Designing a nanobody against a DUF480 domain-containing protein

The target was a bacterial DUF480 domain-containing protein, possibly a single domain of it: KFAHRFCNTEFGNLQLTEQQRAIICLMLLRGPQTPGELRTRSNRLAEFNNVTEVESALNALISAEHVIKHPREPGKRESRYSHLFADPQSAI

The starting nanobody, numbered sequentially like the target rather than by an antibody scheme, was: EVQLVESGGGLVQTGDSLRLSCAASGSTSIDGLSAWFRQAPGKQRELVARVLRRRGPLYADFAKVRFTISRDTAKQTVYLQMSSLRPEDTAVYYCAVKEGIDAYWGQGTQVTVSS

In silico complex, binder last:
């Protein structure tokens, strides 16, 4: 609740969808994450029907240059993604 | 095919400067998004600095005063000038360049700052 509101305040000028804001908020709080982790952790921030919707939101954020995809780690099926903002504590 | 090769790392003393280079080859241009990340032992990879086409650079708080990202499009090279290095800057430094939805990453160059 408070984290959700804080993130909305910090990103109001970016015109992000609710799904996109949830992804950025999770990355600001927890660092790089996979699409599966983002879906599992987002259930109180935004609704994703499946991992494909997370990936679609991630692709939009990548196109907007807010997110970057990391190399896949050995033994992992999914790549991690991280935000491109300088400081999660003062992101504005 | 895109290849990124970082260089310029090494062992230095607190207070020293280093200039990291990231040479891009192949069909990708560094004119879009270019970035430096770092990963210290036991930590997650974190953004150091990034630069976009037509936008000025953006730095993590720890880097704002001491580090400068730049690029030379003629040489297809991204740079990170690091000054006033401290032991907490010890990490593997990675260069990244965005192509479409995928990013291309180098293998990393080790920077070790001793007391």

All structures and effects on binding below were computed, not measured.

The first variant, L52K+A103S, gave a predicted gain in binding. In CDR2, K52 kept leucine's contact with target E65 and added a hydrogen bond to its backbone. In CDR3, S103 still lay against target I68 and formed a hydrogen bond to the backbone of K69. Both mutations added polar groups without sacrificing packing, so either may have helped. This became the running best.

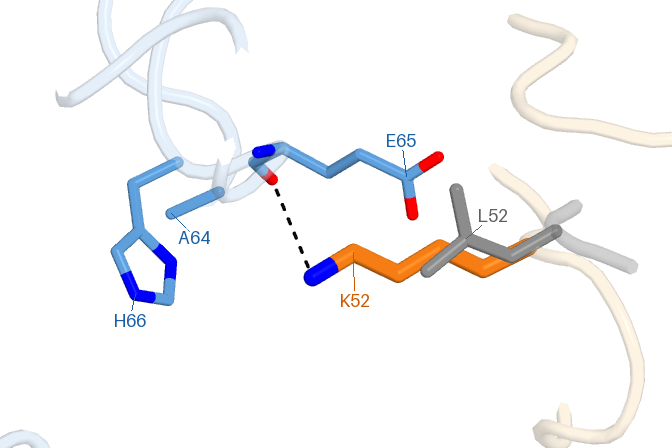
L52K beside target A64, E65 and H66, with the old side chain gray, the new one orange and target residues blue. Here and below, any dashes link polar atoms that lie close in one sampled model; the text counts only contacts that most of the models share.

L33I+S103D was predicted to impair binding severely, and no reliable complex emerged. L33, in CDR1, had rested against target L84. Isoleucine branches closer to the backbone and may have fitted there poorly, while aspartate may have brought a charge too near the hydrophobic target I68.

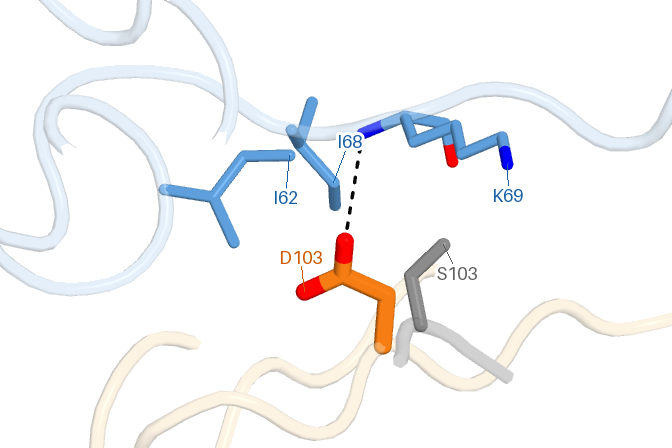
S103D with target I62, I68 and K69.

L33F+R50K+S103N brought a large predicted loss, with the binder's placement uncertain. It enlarged the side chains facing target L84 and I68, and replaced the CDR2 arginine that hydrogen-bonded to the backbone of L84. Any of the three could have been responsible.

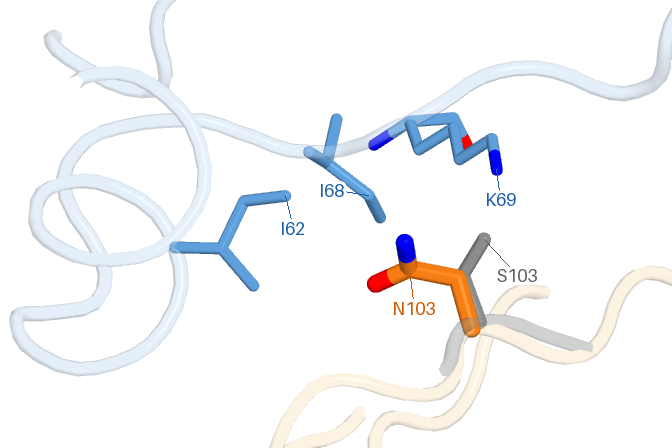
S103N with target I62, I68 and K69.

R54G+I101S was predicted to be highly damaging and gave no dependable binding geometry. R54, in CDR2, had made no consistent contact, whereas I101, in CDR3, had leaned on N59 in a target helix. The smaller serine may have given up that packing.

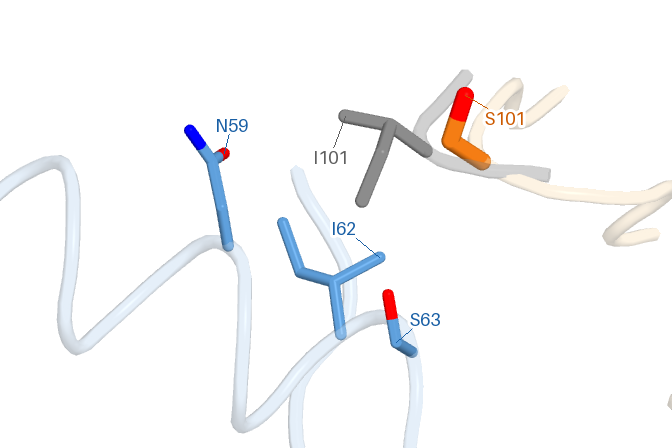
I101S with target N59, I62 and S63.

For A96W+K98M, both in CDR3, the predicted loss was large, and the complex could not be modelled with confidence. A96 had only grazed target I68, and there may have been no room for tryptophan. Methionine removed the charge of K98, which had lain against target I62 and E65.

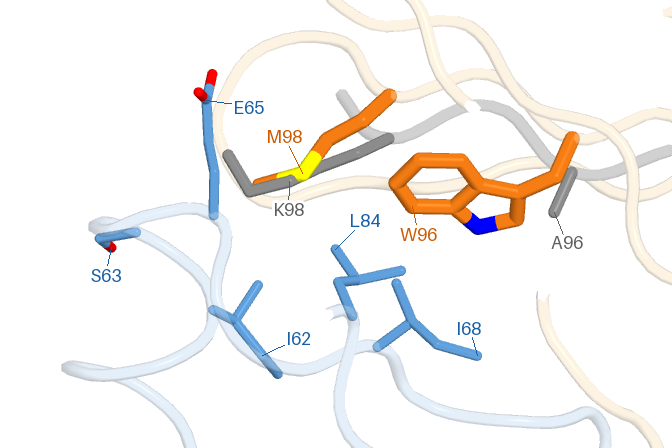
K98M and A96W with target I62, S63, E65, I68 and L84.

L58A+G100Y was predicted to impair binding. In CDR2, L58 had covered target F85 and A86, but alanine reached only A86. In CDR3, G100 had brushed target I62, and tyrosine found no lasting partner. Binder Y59 gained a backbone hydrogen bond and K64 a salt bridge, both with target D87, apparently too little to compensate.

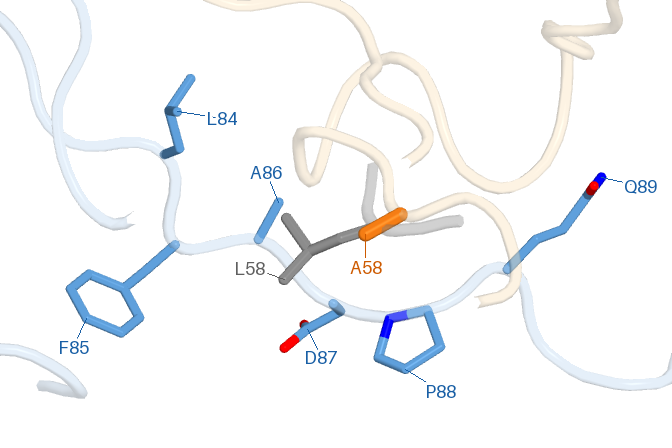
L58A beside the target stretch from L84 to Q89.

R54G+K98L+I101G was predicted to be advantageous. L98 packed against target E65 and I68 instead of I62 and E65, plausibly a good nonpolar match for I68. G101 gave up target N59, and position 54 still had no steady partner. Binder L33, R45 and S103 gained packing with target E65, P71 and K69 respectively, while K52 left E65. Since R54G and a smaller residue 101 were accommodated here, lost packing alone seems insufficient to explain the R54G+I101S result. All three mutations entered the running best.

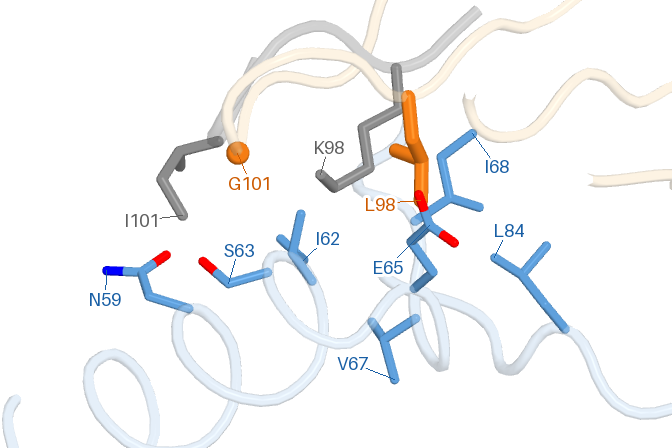
K98L and I101G with target residues including N59, I62, E65 and I68.

Y59F+L98V+G101A+S103Y led to a predicted loss. The shorter V98 no longer reached target I68. Y103 spread over target I62, I68 and K69 but lacked serine's hydrogen bond to the K69 backbone. A101 met target S63, and F59, in CDR2, remained peripheral. Binder L33, F37 and R45 each lost a contact, suggesting a shifted fit that new contacts elsewhere did not offset.

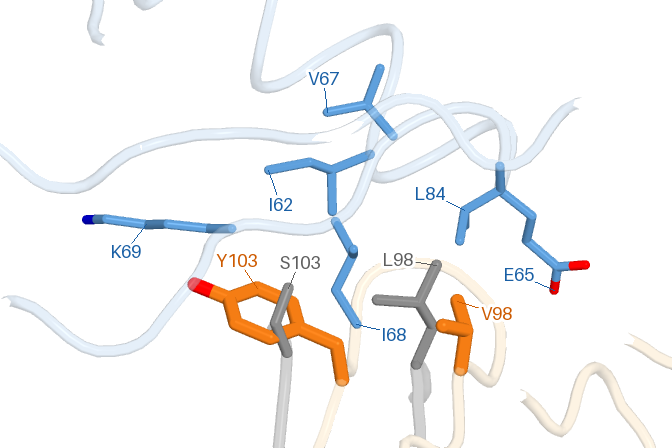
S103Y and L98V with target residues including I62, E65, I68 and K69.

L33Q+L58F was predicted to be strongly damaging. Leucine 33 had packed against target E65 and L84, whereas the polar glutamine scarcely reached either. F58 simply kept the contact with target A86. Framework residues F37 and L47 also lost target L84, and although binder R50 and L98 now touched it, the hydrophobic cluster around it seemed to have been disrupted.

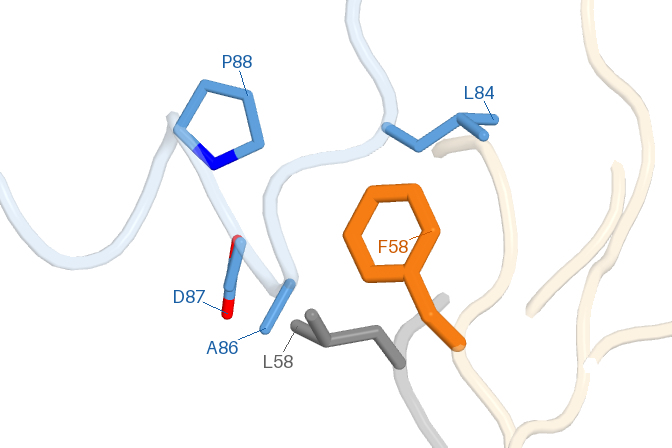
L58F with target L84, A86, D87 and P88.

G32R+L33I, both in CDR1, was predicted to weaken binding. Where glycine had barely met target E65, arginine formed a salt bridge, and binder K64 formed another with target D87. However, I33 kept only E65 and lost target L84. Exposed salt bridges compete with water and may have been worth less than that hydrophobic contact.

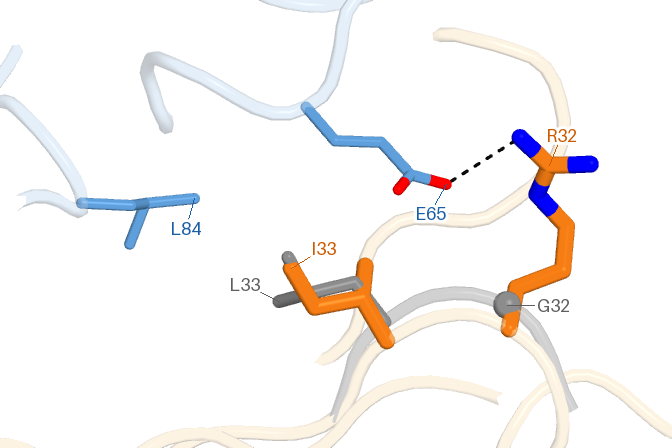
L33I and G32R with target E65 and L84.

With R50N+L58V+L98I+G101I, binding was predicted to improve. I98 bridged target I62, E65 and I68, adding I62 to leucine's partners, and the restored I101 again met target N59. The smaller N50 and V58 preserved the hydrogen bond to the target L84 backbone and the packing on A86, respectively. Binder L33 gained a backbone hydrogen bond to target E65, and K52 returned to that residue. Fuller coverage of the target helix may have helped, though no mutation was tested alone. This became the running best.

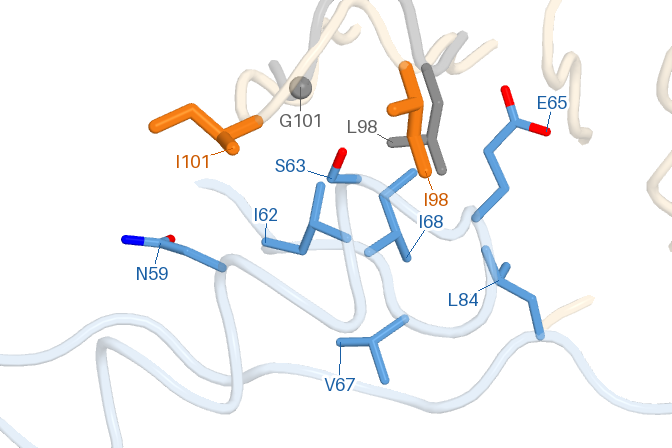
L98I and G101I with target residues including N59, I62, E65 and I68.

K52Y+R55Y+S103F produced a large predicted loss and no trustworthy complex. Tyrosine removed a positive charge beside target E65, and phenylalanine lacked the hydroxyl that probably let S103 bond to the target K69 backbone. R55, in CDR2, had had no regular partner, so earlier contacts said little about its part.

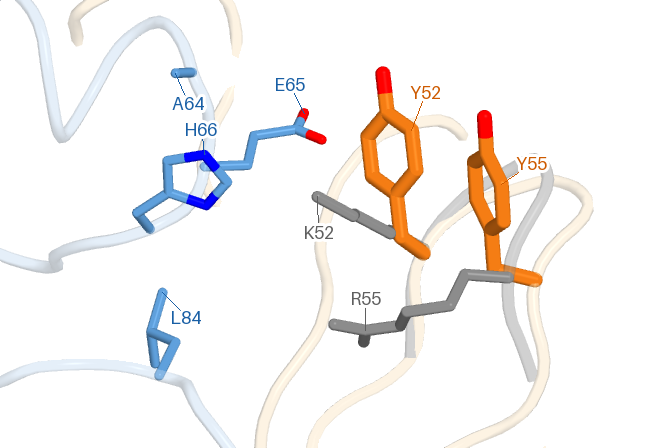
R55Y and K52Y, overlaid on the running best's pose, with target A64, E65, H66 and L84.

L33V+I98E+G100A+D102Y was predicted to impair binding greatly, leaving the binder without a well-defined position. Valine shortened the side chain that reached target L84. Glutamate put a negative charge where I98 had met target I62, I68 and the acidic E65, probably a poor match. G100 and D102 had only skimmed the target helix.

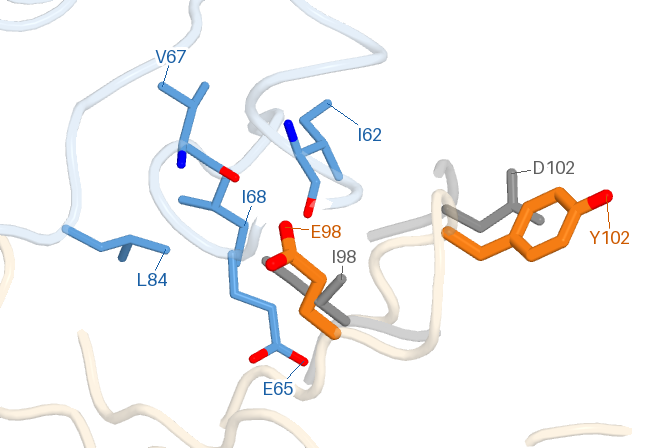
I98E and D102Y, overlaid on the running best's pose, with target I62, E65, V67, I68 and L84.

G32E+K52R+V58L+S103N was predicted to be damaging. R52 gained a salt bridge and a hydrogen bond with target E65, but E32 placed a like charge nearby, and binder L33 lost its hydrogen bond and I98 its packing there. N103 kept the bond to the target K69 backbone but no longer packed against K69, and L58 made only glancing contacts. Repulsion and looser packing may both have contributed.

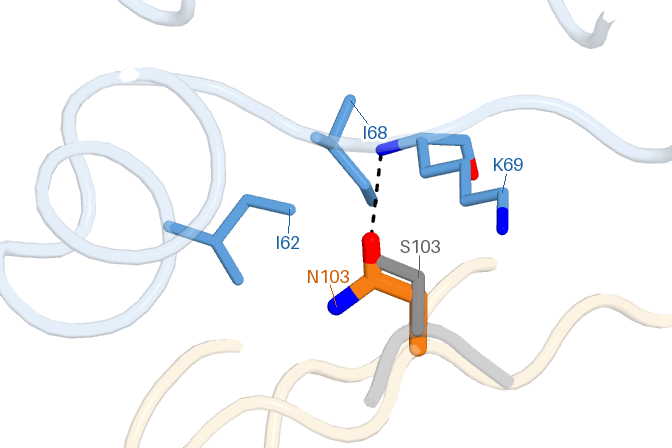
S103N with target I62, I68 and K69.

A large predicted loss followed G32T+L33Q. Threonine, like glycine, hardly touched target E65. Q33 lost leucine's packing on target E65 and L84 along with the backbone hydrogen bond, and I98 came away from target I62 and E65, although K52 regained a hydrogen bond. As with L33Q+L58F, glutamine appeared a poor partner for target L84.

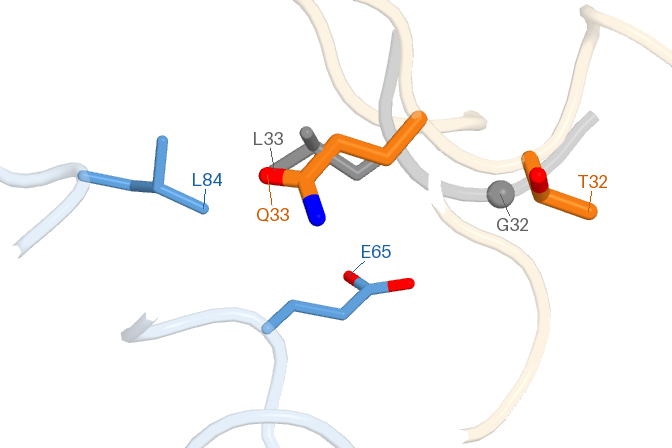
L33Q and G32T with target E65 and L84.

G32A+G100P+D102K was predicted to be very damaging. A32 remained marginal, while P100 and K102 lost their predecessors' faint contacts with the target helix. Binder L33 lost its hydrogen bond to target E65, I98 its packing there, and I101 moved from target N59 to S63. Glycines allow backbone shapes that other residues resist, so the loops may have been distorted.

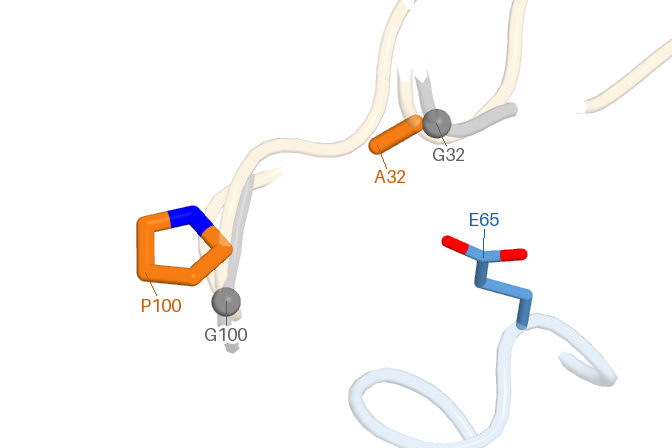
G100P and G32A with target E65.

The best design overall was the eleventh variant, which differed from the start by R50N+L52K+R54G+L58V+K98I+A103S. It showed a large predicted gain over the start and a confidently modelled interface.

Its sequence was: EVQLVESGGGLVQTGDSLRLSCAASGSTSIDGLSAWFRQAPGKQRELVANVKRGRGPVYADFAKVRFTISRDTAKQTVYLQMSSLRPEDTAVYYCAVIEGIDSYWGQGTQVTVSS

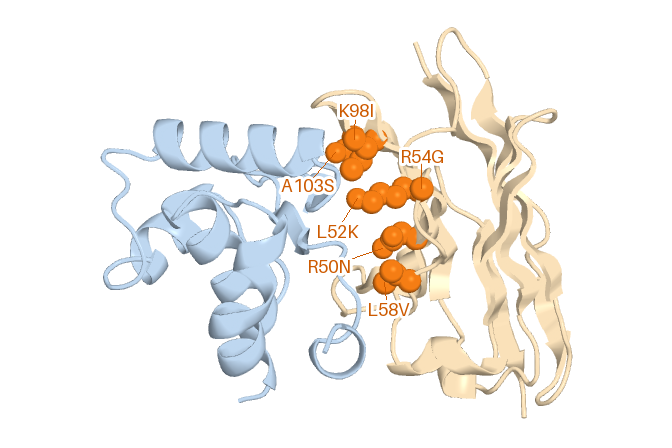
The final complex, with the target pale blue, the binder pale orange and side chains that differ from the start as orange spheres.

For this target, the predictions favored hydrophobic packing supported by hydrogen bonds to the target backbone. The unmutated framework supplied much of it, with F37, L47 and W105 covering target I68, H70, P71 and L84 between them. Leucine was preferred at binder position 33, against target E65 and L84, and every variant replacing it fared worse, though always alongside other mutations. The predictions also favored a branched hydrophobic residue at 98, ideally isoleucine spanning target I62, E65 and I68, with I101 against target N59 and a modest aliphatic residue at 58 on target A86.

Among polar positions, they favored a small hydrogen-bonding serine at 103 for the target K69 backbone, a hydrogen-bond donor such as asparagine at 50 for the L84 backbone, and lysine at 52 beside E65. They argued against bulky residues at 96 and 103, acidic residues near target E65, replacing the glycines at 32 and 100, and trading packing on target L84 for surface salt bridges.